Client: The target is an E3 ubiquitin-protein ligase from Clupeocephala: MSKRSTRDLEKTQPWRAIGGATGDSKDDQCCICMSEFTNKQQLKCKHAFCKDCLQKAVQHSGPICPICKDVFGLVKGNQPDGTMKWKKHKYIDLPGFPGCGHIEITYNIPTGLQKKNHPNPGQYFAGTTRTAYLPGNKEGNEVLHLLEKAFEHKLIFAVGASRLSGWENRVTWNDIHHKTSMTGGPECYGYPDETYLSRVKEELKAKGIE

The starting minibinder, our first template, is: QDRIRRIFNRILARLSRHAKKVKKAVKRALRQRGGGNAPGDPDDPRDDQDAEEIFQPYQQAQRRFLRKLEARLERL

All structures and binding outcomes here are computed predictions, not measurements.

The first round is Gln49→Asp/Arg63→Tyr. Gln49 touches the target's Thr172 and Trp173; Arg63 meets its His89, His102, Tyr133 and Met182 and salt-bridges Glu104. Which binds more tightly, variant or template?

Consultant: The variant, as predicted, so it becomes the template. Asp49 adds a salt bridge to the target's Arg130, while Tyr63 hydrogen-bonds to its His89, His102 and Glu104 and packs against Tyr133 and Met182. Either swap could be responsible.

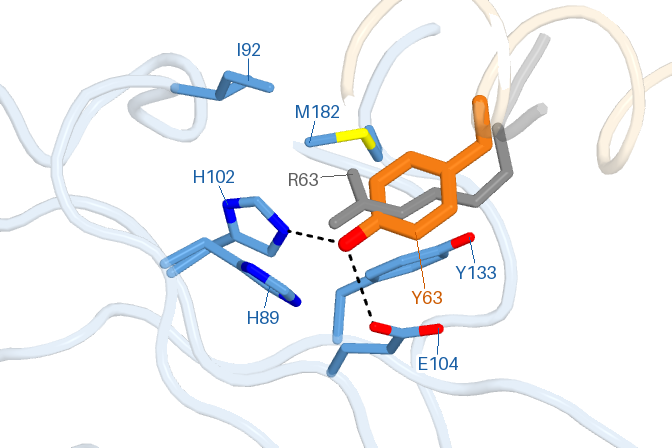
Arg63→Tyr by the target's His89, His102, Glu104 and Tyr133, with the old side chain gray, the new orange and target residues blue. Each close-up shows one of several predicted models, with close polar atoms joined by dashes; a bond that most other predictions lack is treated as absent in the text.

Client: Gln32, in the first helix, makes no lasting target contact. Does Gln32→Ala make a better binder?

Consultant: No, it's predicted to be no different. Alanine makes none either, so the position probably contributes little.

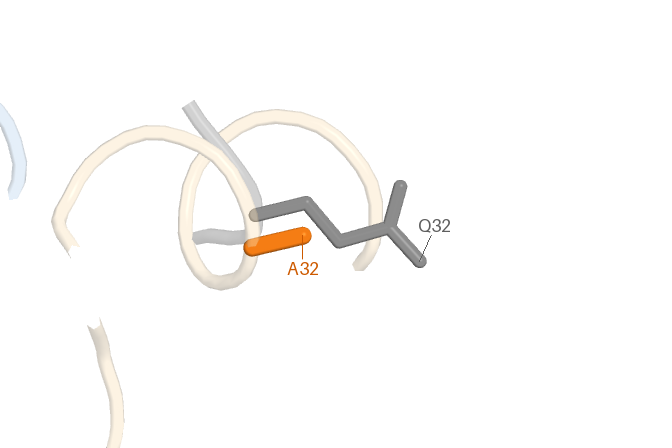
Gln32→Ala, with no target residue close enough to draw.

Client: Glu70, in the second helix, hydrogen-bonds to the backbone of the target's Tyr91 and packs against Tyr91 and Ile92. Does Glu70→Arg hold on more tightly?

Consultant: Seemingly not; its predicted grip loosens greatly, and no reliable pose emerges. Arginine presumably cannot replace the carboxylate as a hydrogen-bond acceptor.

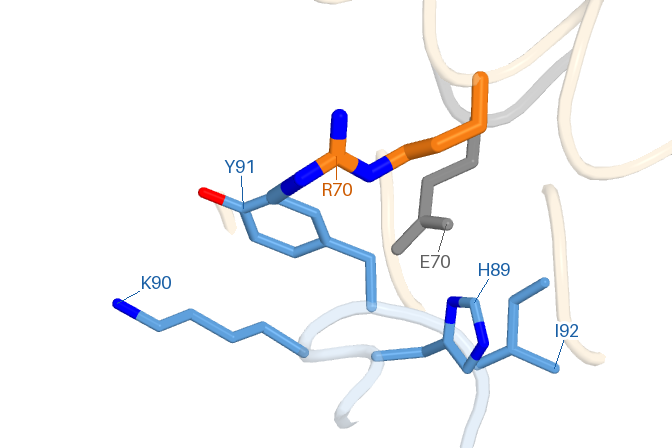
Glu70→Arg near the target's His89, Lys90, Tyr91 and Ile92.

Client: Lys27 only grazes the target's Glu187 and Tyr189, and Glu70 holds its Tyr91 backbone. Which binds more tightly, Lys27→Trp/Glu70→Trp or the template?

Consultant: The template, by prediction. Trp27 reaches the target's Leu164 and Tyr189, but Trp70 merely rests on Tyr91. The lost backbone bond is a plausible cause, though the swaps aren't separated.

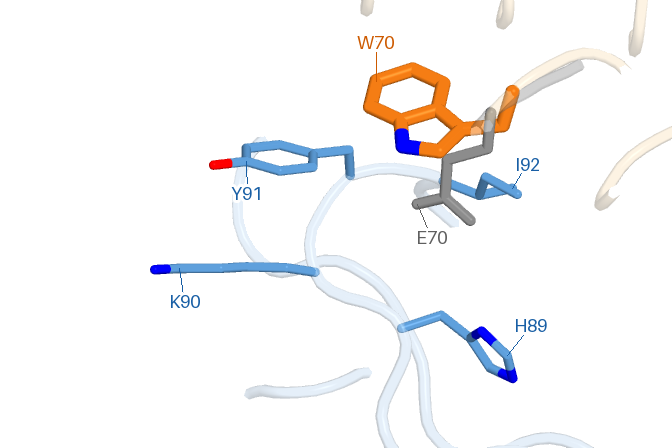
Glu70→Trp near the target's Tyr91 and Ile92.

Client: Arg67 hydrogen-bonds to the target's His89 and sits near its like-charged Lys87. Does Arg67→Tyr improve the binder?

Consultant: Yes, in the model, and it joins the template. Tyr67 packs against the target's His89, Ile92, His102, Glu104 and Met182, taking over the His102 hydrogen bond from the binder's Tyr63. The ring likely fills this patch better while removing a repulsion.

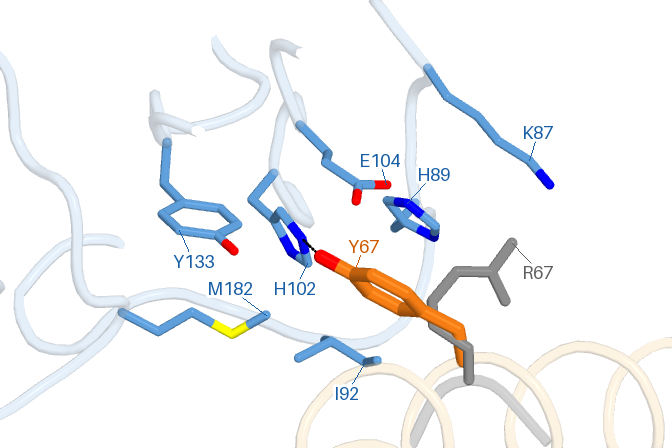
Arg67→Tyr among the target's Lys87, His89, Ile92, His102 and Met182.

Client: With Tyr67 in that patch, does Tyr67→Met grip more tightly?

Consultant: Seemingly not; the computed grip loosens. Methionine touches only the target's His89 and Glu104, suggesting that a flexible hydrophobic chain cannot replace the ring and hydroxyl.

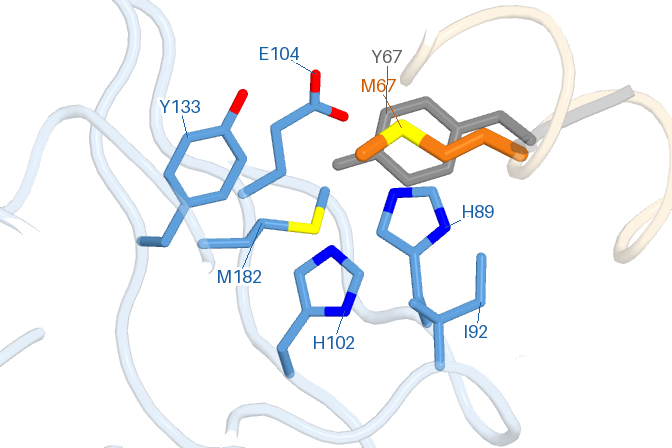
Tyr67→Met near the target's His89, His102 and Glu104.

Client: Lys20 lies against the target's Cys188, and Gln60 hydrogen-bonds to its Thr131 and Tyr133. How does Lys20→Phe/Gln60→Arg compare with the template?

Consultant: Their predicted binding looks equivalent, so the template stays. Phe20 still touches the target's Cys188, while Arg60 bonds to its Thr129 backbone and packs on Thr131, apparently an even trade.

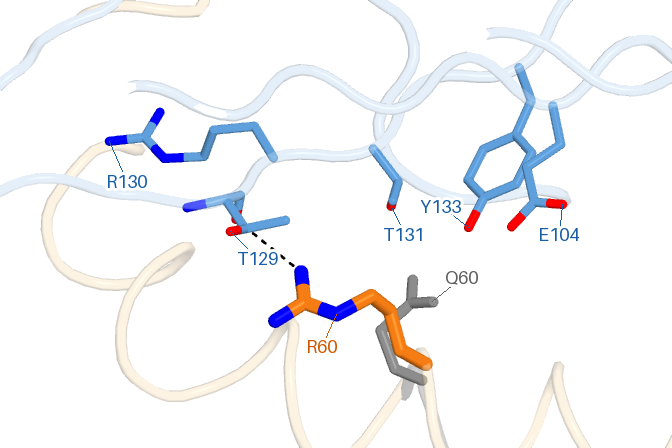
Gln60→Arg by the target's Thr129, Thr131 and Tyr133.

Client: Gly34 skims the target's Leu164 and Ser165. Glu52 salt-bridges its Arg130 and hydrogen-bonds to Trp173 and Thr180. Is Gly34→Ala/Glu52→Arg a better binder?

Consultant: No, it's modelled as about the same. Ala34 has no stable contact. Arg52 crowds the target's like-charged Arg130 but bonds to its Thr129 backbone, which may compensate.

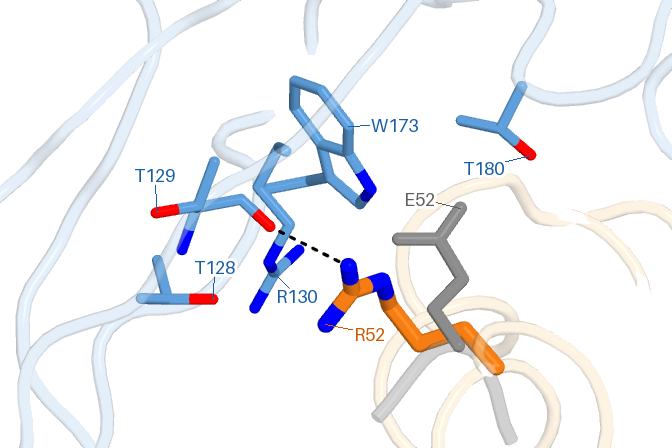
Glu52→Arg beside the target's Thr129 and Arg130.

Client: Asp48 rests on the target's Tyr189, and Tyr67 fills the patch around its His102. Does Asp48→Glu/Tyr67→Arg hold on more tightly?

Consultant: Seemingly not; the predicted grip is far looser. Glu48 keeps the same contact. Arg67 salt-bridges the target's Glu104 but loses its Ile92, His102 and Met182. Given the earlier single swaps there, losing the tyrosine probably contributes.

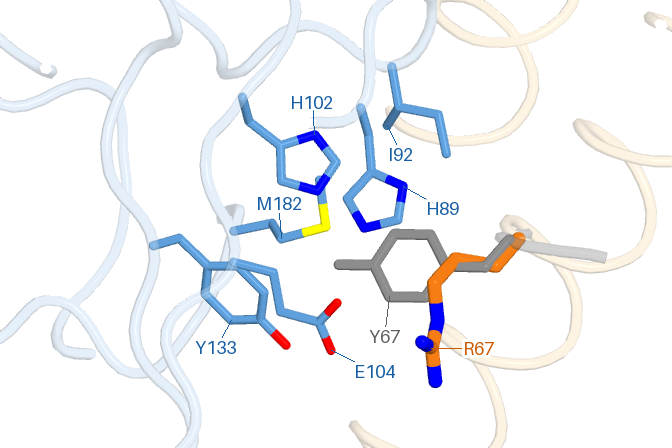
Tyr67→Arg near the target's His89, His102 and Glu104.

Client: The binder's loop residue Pro42 makes a backbone hydrogen bond to the target's Tyr189, and Glu52 pairs with its Arg130. Which binds more tightly, Pro42→Ile/Glu52→Phe or the template?

Consultant: Neither; the predictions look alike. Ile42 hardly reaches the target's Tyr189, and Phe52 packs against its Arg130 and Thr180. Again, the salt bridge from position 52 seems dispensable.

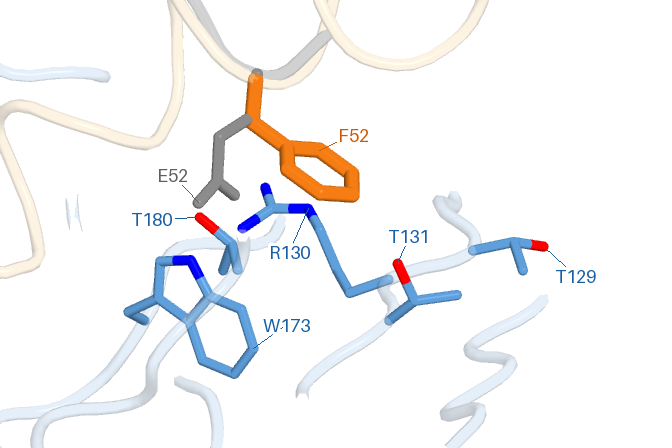
Glu52→Phe by the target's Arg130, Trp173 and Thr180.

Client: Leu12 packs against the target's Met182 and Thr183. Tyr63 touches its Tyr133 and Met182 and bonds to the Met182 backbone. Does Leu12→Asp/Tyr63→Trp make a better binder?

Consultant: No, a far worse one by prediction, with no dependable pose. A charge against methionine could be costly, as could a bulkier ring lacking the hydroxyl; neither is isolated.

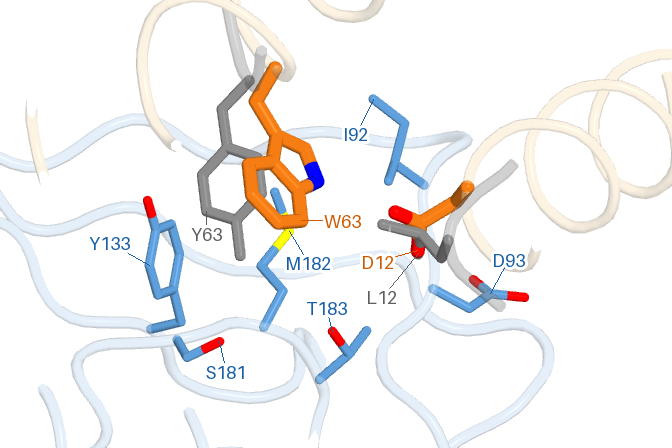
Leu12→Asp/Tyr63→Trp around the target's Tyr133, Met182 and Thr183.

Client: Leu12 sits on the target's Met182 and Thr183, while Glu53 bonds to its Thr128 and salt-bridges Arg130. Does Leu12→Tyr/Glu53→Gln grip more tightly?

Consultant: Seemingly not; the modelled hold weakens. Tyr12 keeps leucine's partners, but Gln53 only leans on the target's Arg130. The lost polar bonds or the added bulk could be responsible.

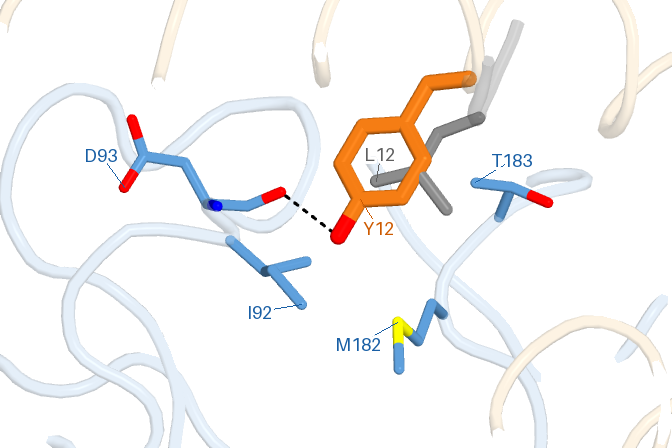
Leu12→Tyr near the target's Met182 and Thr183.

Client: Asp47, early in the second helix, touches the target's Arg163. Which binds more tightly, Asp47→Pro or the template?

Consultant: Neither, in the predictions. Pro47 instead meets the target's Trp173, Thr180 and Tyr189, while the binder's Asp48 loses Tyr189. This stretch seems able to rearrange without net gain.

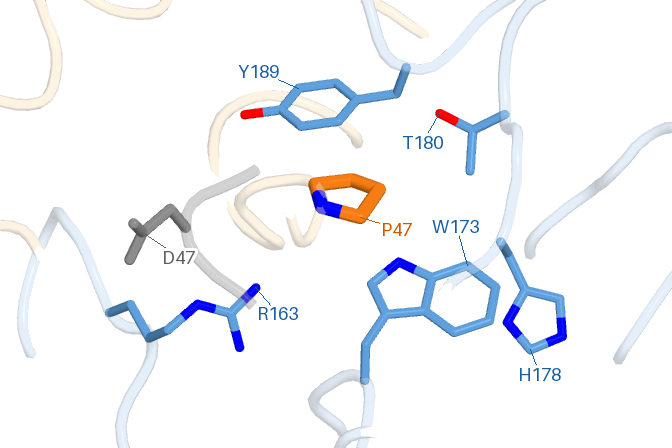
Asp47→Pro near the target's Arg163, Trp173, Thr180 and Tyr189, with the old binder laid onto the new pose.

Client: Lys27 brushes the target's Glu187 and Tyr189; Asp50 hydrogen-bonds to its Ser162 and Ser165 and touches Leu164. Does Lys27→Arg/Asp50→Tyr improve binding?

Consultant: No, the computed result is much the same. Arg27 bonds to the target's Glu187 backbone, and Tyr50 keeps only its Leu164. Gains and losses may cancel.

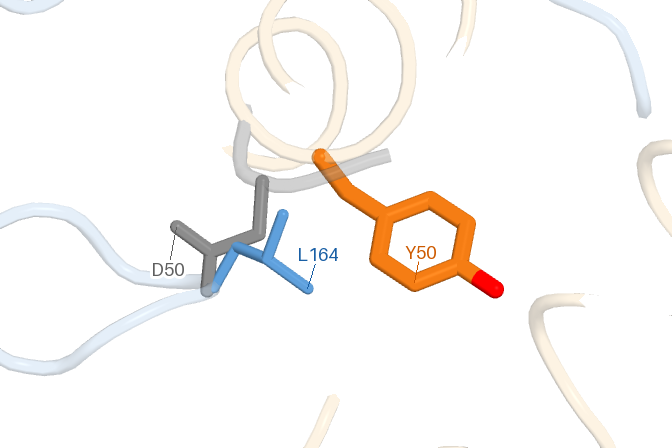
Asp50→Tyr beside the target's Leu164, with the old binder laid onto the new pose.

Client: Leu12 and Ser16 both touch the target's Thr183, and Leu12 also its Met182. Does Leu12→Tyr/Ser16→Asn hold on more tightly?

Consultant: Seemingly not; its predicted grip loosens. Tyr12 keeps both contacts and Asn16 adds a hydrogen bond to the target's Thr183, so contacts don't explain it. Tyr12 appears in both weakened pairs, making its bulk a suspect.

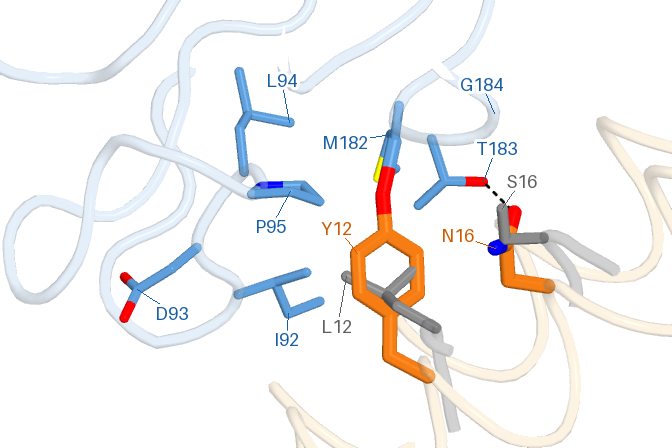
Leu12→Tyr/Ser16→Asn by the target's Met182, Thr183 and Gly184.

Client: Phe8 packs against the target's Tyr91 and Ile92, and Glu52 engages its Arg130, Trp173 and Thr180. Which binds more tightly, Phe8→Leu/Glu52→Gln or the template?

Consultant: The variant, by prediction, and both swaps are kept. Leu8 retains its partners, Gln52 hydrogen-bonds to the target's Arg130 and Thr180, and the binder's Asn9 now bonds to the target's Asp93. The smaller leucine may let the first helix settle closer, but neither swap earns sole credit.

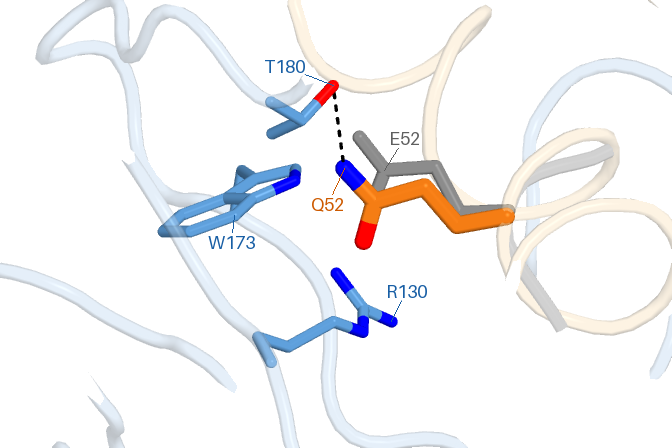
Glu52→Gln among the target's Arg130, Trp173 and Thr180.

Client: Which design is best overall?

Consultant: That one, predicted to bind far better than the start. It carries Phe8→Leu/Gln49→Asp/Glu52→Gln/Arg63→Tyr/Arg67→Tyr: QDRIRRILNRILARLSRHAKKVKKAVKRALRQRGGGNAPGDPDDPRDDDDAQEIFQPYQQAQYRFLYKLEARLERL

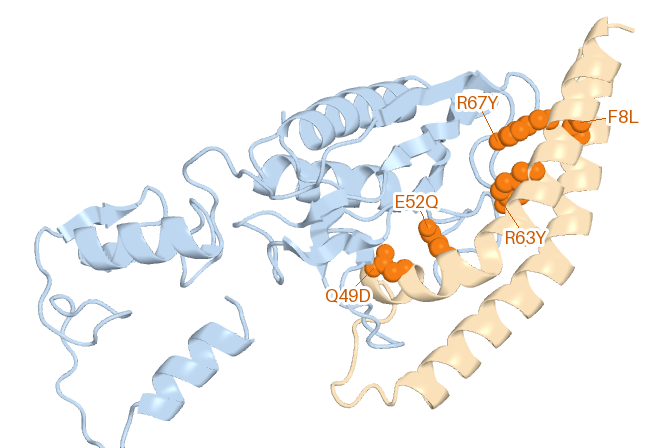
The final complex, with the target pale blue, the binder pale orange and side chains differing from the start as orange spheres.

Client: What does this target want from a binder?

Consultant: The predictions most clearly favor tyrosine at binder position 67, filling the target's His89, Ile92, His102 and Met182 patch, and glutamate at 70, bonding to its Tyr91 backbone. With less certainty, since these swaps came in pairs, they favor Tyr63 and Leu12 against the target's Met182, Leu8 against its Tyr91 and Ile92, and Asp49, Glu53 and a neutral Gln52 around its Arg130. Binder positions 32, 47 and 52 look tolerant. Avoid arginine or methionine at 67 and arginine at 70, and be wary of tryptophan at 63 or 70 and of aspartate or tyrosine at 12.